# Minibinder variants against a collagen-like protein

The target is a collagen-like protein from the Rhizobium/Agrobacterium group.

Target sequence: MAKKIPDAGPLTGSEGAIVIQDGKAVKTDVQSIANKAQTIKGDPGKDGKDGAPGAPGAAGKDGAAGKDGLPGKDGLQGVQGVAGKDGSPGVAGKDGTPGAAGPPKRIERFSGSTTSTGIATISFSPAFEATPDIDVIEDWSNEQMITGKVVSGSGTKAGCQVQVMVSRGTLLLTTGPFQKAGAGVSITVRAIGN

Starting binder: MERFYEKLDRFLEEFFREMFPDYESNDEEQLSLLKRLFRHWIERTSEDFENISEEEFVRLSMRFLSFFTGGVDEKEVREAILELYRELFQ

The predicted pose of the binder on its target:
């Protein structure tokens, strides 16, 4: 019987892992997976808004006053000068800066234990912004293999339910290779989201 | 690589049918789960999947199948796995 694998503590990034690449199983490490998940970023932020149009130019200066009339009788007041020209339109505002890239996705594991019905309720803390992708992680470390399925429709941004199944040990007298777990069975899911 | 996984799936179907002649899967979902788990087991436990030795493949596959083969002679399980290995890697 294989030795039980203990639960991990906080990951450092140097831990080993096996992934499928181009249909082949290959070795990698937790840091490489985290780096790749970070490059699978959320949507870029929206571009900034264009700057406002420039202000109108200043009004032209008033025309010069008319000259005084000749001596003798008071002369007529000179005509008012021509109004100045309107200023040029202001320069267009500068374009806004592009928005920042979205944050990297969270990849976290959460666990729960079954009740007598074989269902485990799993809470995500802190909650995700929307319902994450949820994958059940099988456990091979015991005499029975432990797996399960997310109960249809139970996933939310704050948790899910898993119907936990265990291997039967034999297919003799069987309706299938698995049976529902009893109470107190622990199951872990991987949740991927924001 | 599709042929590799197709051979694994076929192996599971034929193996259980041969070893448990009264076995009937009434739940295609459970059979699909079993096939997926076998693929994951081999992929997760092998250090170099494409170059896995016969001895290592047999040892790992015997471990997985032991979850389901109570009451079956281990020699028969081993011989079936050896035949699978030769089919997969030749």
């Amino acid at each position: 019987m294989a030795k039980k694998i203990p639960d991990a503590g906080p990951l450092t990034g140097s831990e080993g892992a096996i992934v499928i690449q181009d249909g082949k199983a290959v070795k990698t490490d937790v840091q490489s997976i985290a780096n790749k998940a970070q490059t699978i970023k959320g949507d870029p932020g929206k571009d900034g808004k264009d700057g406002a149009p420039g202000a109108p130019g200043a009004a032209g200066k008033d025309g010069a006053a008319g000259k005084d009339g000749l001596p003798g009788k008071d002369g007529l007041q000179g005509v008012q000068g021509v109004a100045g020209k309107d200023g040029s339109p202001g320069v267009a505002g500068k374009d806004g800066t592009p928005g920042a890239a979205g944050p990297p996705k969270r990849i976290e594991r959460f666990s729960g234990s079954t009740t007598s019905t074989g269902i485990a309720t799993i809470s995500f803390s802190p909650a995700f912004e929307a319902t994450p992708d949820i994958d059940v992680i099988e456990d091979w470390s015991n005499e029975q293999m432990i797996t399960g399925k997310v109960v249809s429709g139970s996933g939310t941004k704050a948790g899910c339910q898993v119907q936990v199944m265990v291997s039967r040990g034999t297919l003799l007298l069987t309706t299938g290779p698995f049976q529902k777990a009893g109470a107190g069975v622990s199951i872990t899911v991987r949740a991927i989201g924001n | 690589m599709e042929r590799f996984y197709e051979k694994l799936d076929r192996f599971l179907e034929e193996f259980f049918r041969e070893m448990f002649p009264d076995y009937e899967s009434n739940d295609e979902e459970q059979l699909s789960l079993l096939k997926r788990l076998f693929r994951h087991w081999i992929e997760r436990t092998s250090e170099d999947f494409e170059n896995i030795s016969e001895e290592e493949f047999v040892r790992l596959s015997m471990r997985f199948l032991s979850f389901f083969t109570g009451g079956v002679d281990e020699k028969e399980v081993r011989e079936a796995i050896l035949e699978l290995y030769r089919e997969l890697f030749q």

None of these binders has been made or tested, so all structures and binding effects are predictions.

## Variant 1: E50→I, F67→Q

With E50→I and F67→Q in the starting binder, the modelled interface deteriorates, and no reliable pose emerges. Loop residue E50 has no stable target contact, whereas F67, on helix 3, lies against target W140, E143, Q144 and M145. Losing that ring is the likelier cause.

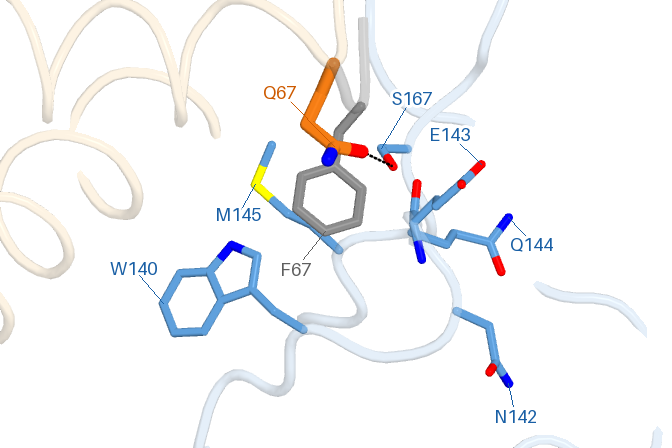
F67→Q near target W140, E143 and M145, with the old side chain gray, the new one orange and target residues blue. Dashes in these pictures mark polar contacts in a single prediction; the text follows the consensus of the predictions, so the two can differ.

## Variant 2: F20→T, E29→W, F64→Q

The modelled interface deteriorates under F20→T, E29→W and F64→Q, leaving the binder's placement uncertain. In the starting design, loop residue F20 covers target L171 and L172, E29 on helix 2 pairs with target K149, and F64 on helix 3 meets target W140. Losing any of these could matter.

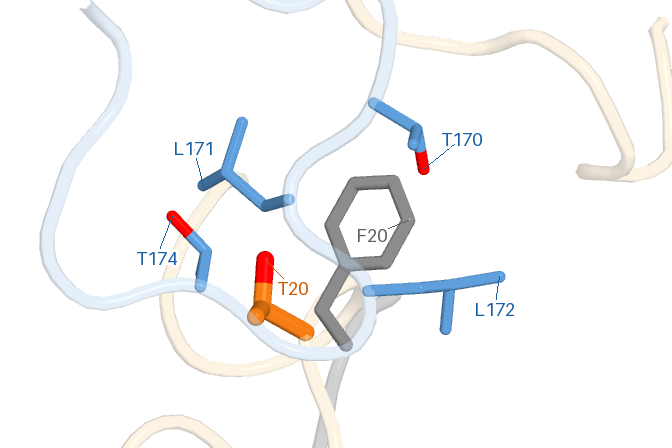
F20→T, overlaid on the earlier pose, near target L171 and L172.

## Variant 3: Y5→K, F67→I

Y5→K and F67→I make the modelled interface deteriorate. The binder cannot be placed with confidence. Since Y5, on helix 1, has no steady partner on the target, suspicion falls on position 67, where branched isoleucine may be a poor substitute for a flat ring.

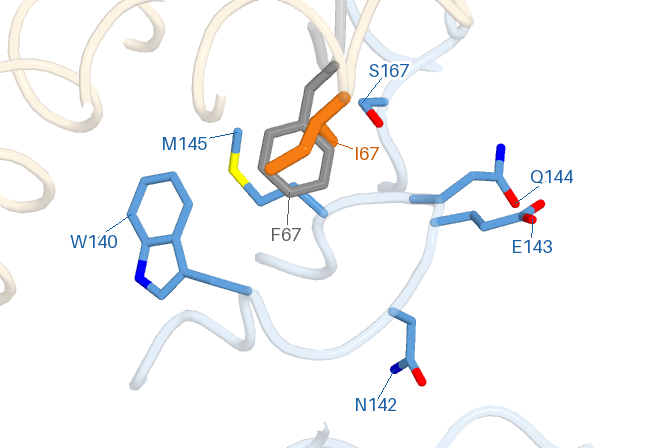
F67→I, overlaid on the earlier pose, near target W140, Q144 and M145.

## Variant 4: N26→V, F67→Y

With N26→V and F67→Y, the modelled interface improves, and this variant becomes the current lead. Y67 keeps the ring's packing and adds hydrogen bonds to the backbone of target W140 and N142. In the binder loop, N26 only grazes target T175, while V26 rests on target G176.

The pose also shifts: binder R36 gains a salt bridge to target E138, and binder Y23 loses its packing on target L171. Either mutation may contribute.

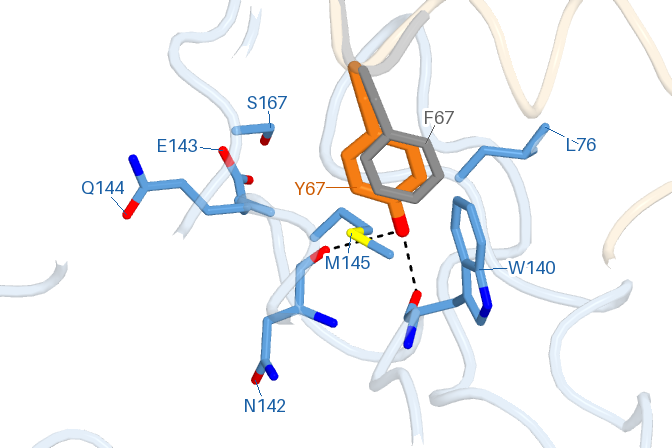
F67→Y near target W140 and N142, with the old binder overlaid on the new pose.

## Variant 5: L37→T, G70→K

Adding L37→T and G70→K improves the modelled interface greatly, and both join the current lead. On helix 2, L37 contacts target E138, M145, T147 and F178. The smaller, polar T37 sits against target W140 and M145 and hydrogen-bonds to T147.

Loop residue K70 keeps glycine's backbone bond to target G169, loses the one to T170 and adds a salt bridge to E143. Binder R36 also gains hydrogen bonds to target T147 and G148. Better polar pairing plausibly explains the joint gain.

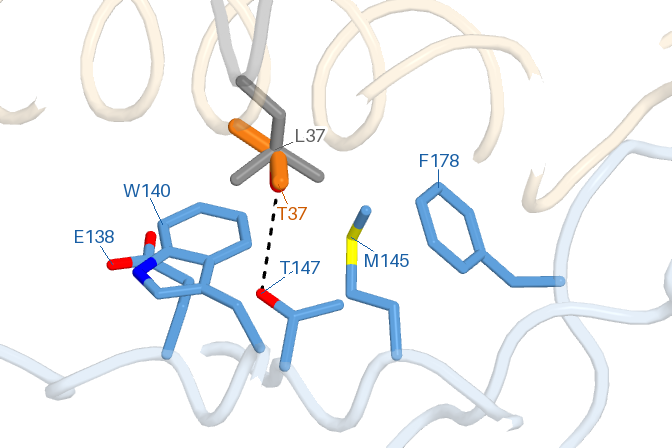
L37→T among target W140, M145 and T147.

## Variant 6: E29→A, F64→L

After E29→A and F64→L, the modelled interface deteriorates sharply. Alanine gives up only a marginal contact with target K149, and L64 meets target M145 just as F64 does. The contacts do not explain so large a loss.

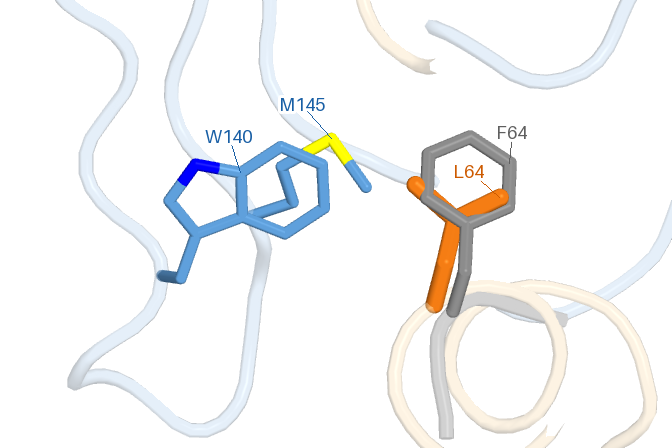
F64→L beside target W140 and M145.

## Variant 7: L33→T, F68→M

L33→T with F68→M brings a large deterioration of the modelled interface. L33, on helix 2, spans target T147, G148, K149, M165 and F178, but threonine reaches only F178. On helix 3, M68 keeps target P177 and gains L171 while losing M145, S167 and F178. Binder R36 also loses its bonds to target E138 and T147. Thinner hydrophobic packing is a likely cause.

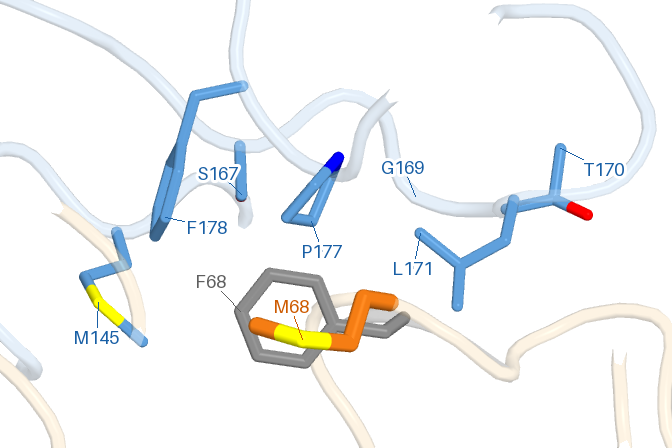
F68→M near target M145, L171, P177 and F178.

## Variant 8: F20→M, Q30→H, R44→A

The modelled interface deteriorates severely with F20→M, Q30→H and R44→A, and no dependable pose remains. In the current lead, Q30 on helix 2 lies along target G176, P177 and F178 and bonds to the F178 backbone, a geometry histidine may not reproduce. Binder F20's packing on target L171 and binder R44's salt bridge to target E138 are also at stake.

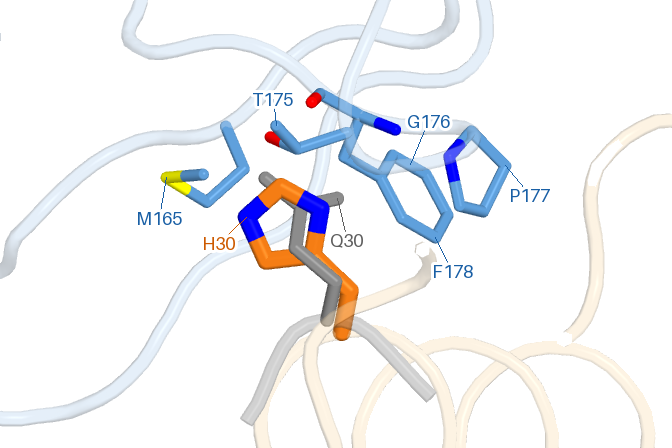
Q30→H beside target G176, P177 and F178.

## Variant 9: Y23→N, S25→D, Y67→I

Under Y23→N, S25→D and Y67→I, the modelled interface deteriorates greatly. In the binder loop, N23 gains hydrogen bonds to the backbone of target L171 and T174, D25 stays peripheral, and V26 leaves target G176. I67 touches target W140 and M145 but lacks tyrosine's hydrogen bonds and its packing on E143 and Q144. As in variant 3, the missing ring is a plausible cause.

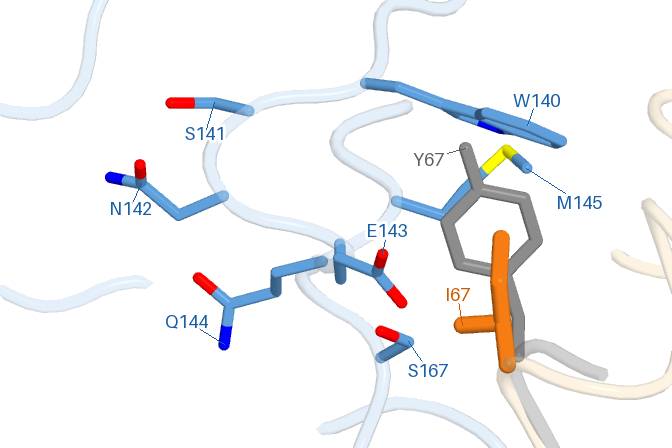
Y67→I near target W140, E143, Q144 and M145.

## Variant 10: D22→E, T37→P, W41→F

Combining D22→E, T37→P and W41→F makes the modelled interface deteriorate steeply. Binder position 22 remains marginal, and F41 retains the contact with target W140. P37 touches only target E138 and loses the hydrogen bond to T147, from which binder L33 and R36 also disengage. Proline lacks a backbone NH and may distort helix 2.

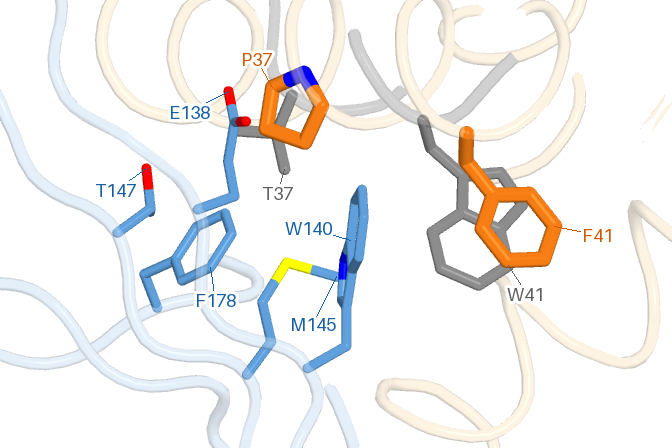
T37→P and W41→F near target E138, W140 and T147.

## Variant 11: F20→V, F68→E, K70→Q

F20→V, F68→E and K70→Q produce a major deterioration of the modelled interface, with no trustworthy pose. Glutamate would put a charge where F68 meets the nonpolar target residues M145, P177 and F178, which is probably costly. The other mutations shrink the side chain facing target L171 and remove the charge paired with target E143.

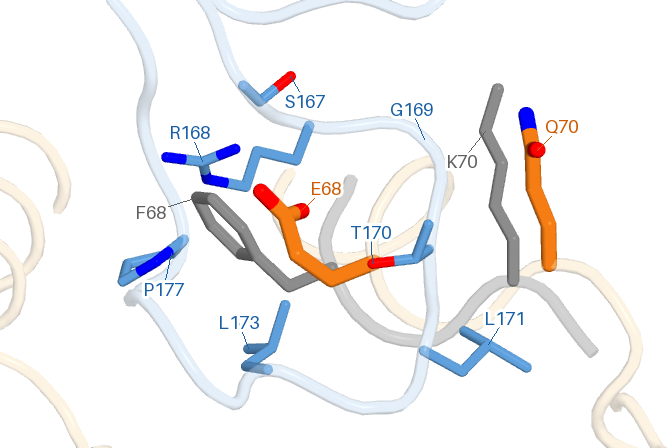
F68→E and K70→Q near target S167, G169 and P177.

## Variant 12: E29→D, H40→K, R44→E

The modelled interface improves with E29→D, H40→K and R44→E, so these helix 2 mutations enter the current lead. D29 turns a glancing contact with target K149 into a salt bridge. Where H40 contacts target E138 and W140, K40 forms salt bridges to D135 and E138 and bonds to the V136 backbone.

E44 trades a salt bridge with target E138 for a hydrogen bond to W140, leaving like charges close together. The neighbouring lysine may offset that repulsion.

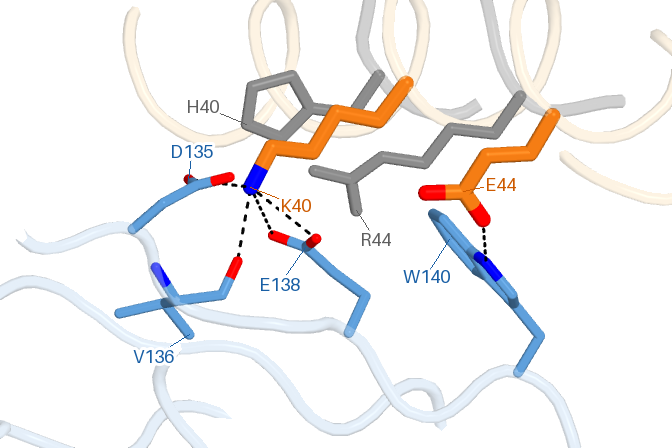
H40→K and R44→E beside target D135, V136, E138 and W140.

## Variant 13: F20→Y, K70→D

F20→Y and K70→D leave the modelled interface essentially unchanged, and neither is kept. Y20 still rests on target L171 and adds hydrogen bonds to T174 and G176. D70 preserves the backbone bond to target G169 but loses the salt bridge to E143. The effects may cancel, or both may be small.

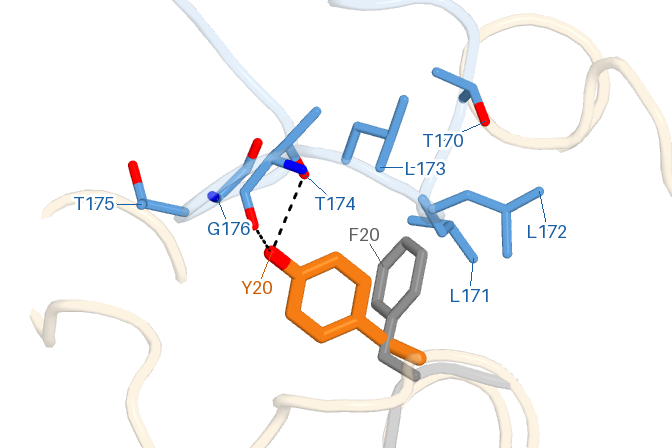
F20→Y near target L171, T174 and G176.

## Variant 14: R36→Q, Y67→T

With R36→Q and Y67→T, the modelled interface deteriorates sharply. Q36, on helix 2, loses arginine's bonds to target E138, T147 and G148 and merely brushes K149. T67 finds hydrogen bonds to target E143 and S167 but gives up the ring's broad packing. Binder D29 also loses its salt bridge. Either mutation could account for the decline.

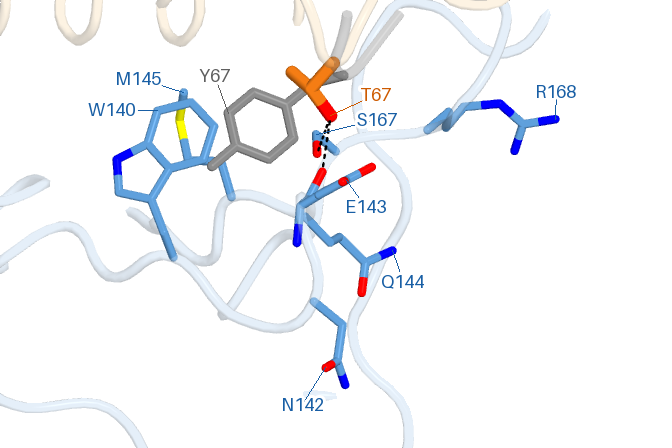
Y67→T near target W140, E143 and S167.

## Variant 15: W41→F, E44→F, F68→Y

A large deterioration of the modelled interface follows W41→F, E44→F and F68→Y. Both new phenylalanines touch target W140, though E44's hydrogen bond is gone. Y68 gains target L171 and a bond to the P177 backbone but leaves F178, and binder K70 loses its backbone bond to target G169. The added hydroxyl may fit poorly, although W41→F, shared with variant 10, could also be responsible.

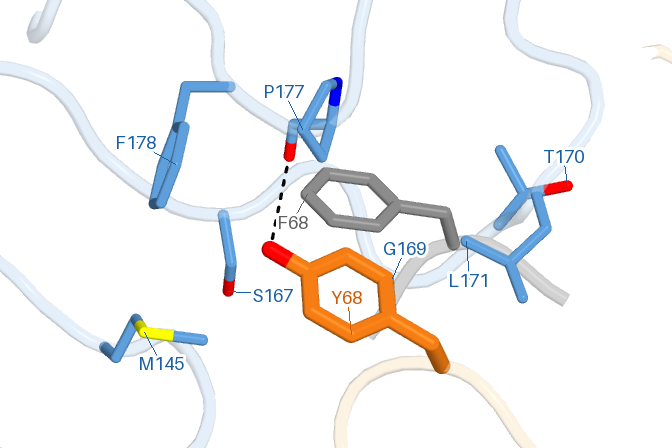
F68→Y among target G169, L171, P177 and F178.

## Variant 16: K40→R, W41→Y

The modelled interface holds about level under K40→R and W41→Y, so the current lead stays. R40 reproduces lysine's salt bridges to target D135 and E138, and Y41 still meets target W140. The pose shifts, with binder T37 gaining contact with that tryptophan and binder F64 losing it. Conserving charge and aromatic character appears sufficient in this pair.

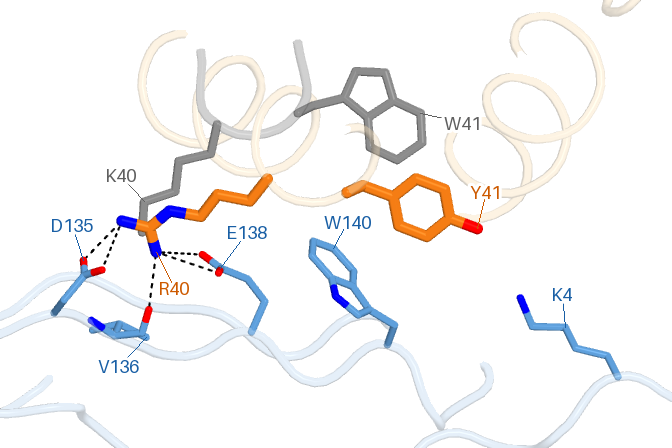
K40→R and W41→Y near target D135, E138 and W140.

## Variant 17: Q30→V, Y67→F

Q30→V and Y67→F cause the modelled interface to deteriorate. V30 retains only target P177 and loses the bond to the F178 backbone. F67 keeps the ring's packing and gains a bond to target S167, but loses those to W140 and G169. Both mutations remove hydrogen bonds to the target backbone, which may explain the result.

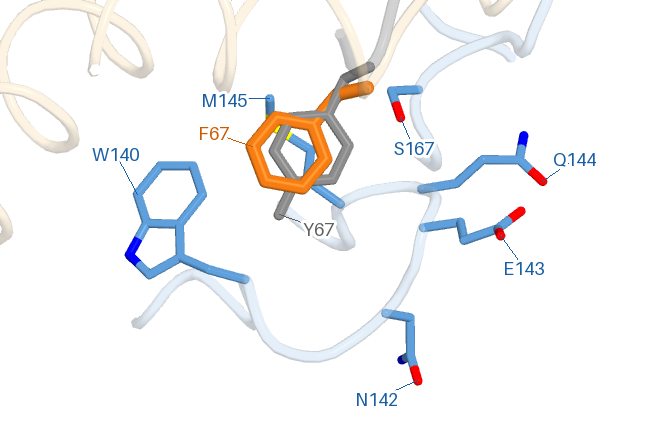
Y67→F near target W140, M145 and S167.

## Final design and what the target favors

The best design is variant 12, whose modelled interface is confidently predicted and greatly improved over the start. It carries N26→V, E29→D, L37→T, H40→K, R44→E, F67→Y and G70→K.

Final binder: MERFYEKLDRFLEEFFREMFPDYESVDEDQLSLLKRTFRKWIEETSEDFENISEEEFVRLSMRFLSYFTKGVDEKEVREAILELYRELFQ

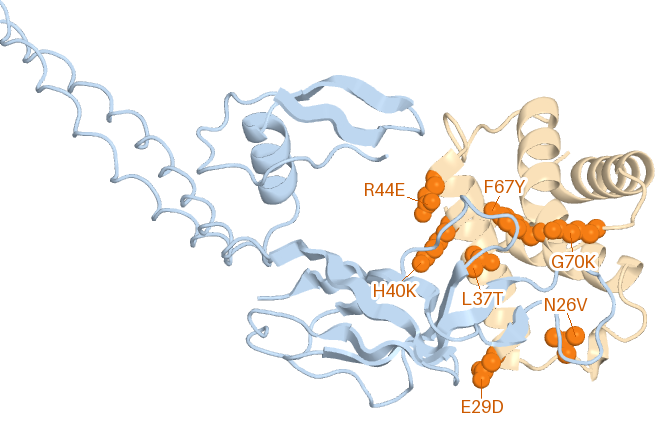
The final complex, with the target pale blue, the binder pale orange and side chains that differ from the start as orange spheres.

The predictions favor a hydrophobic and aromatic centre. Binder L33, L34 and F68 gather around target F178, binder W41 and F64 meet target W140, and binder F16 and F20 cover target L171. At binder position 67 they favor a ring, preferably tyrosine, which both packs and hydrogen-bonds.

Around that centre they favor matched polar groups. Binder R36 and a lysine or arginine at 40 face the acidic patch of target D135 and E138, binder D29 pairs with target K149, and binder Q30 bonds to the target backbone. Threonine suits binder position 37. Binder K70 pairs with target E143, though its charge may be dispensable.

The predictions disfavor non-aromatic residues at binder positions 64, 67 and 68, tyrosine at 68, shorter side chains at 33 and 36, replacement of Q30, and proline in helix 2. Because every variant combines mutations, each of these single-position preferences remains an inference.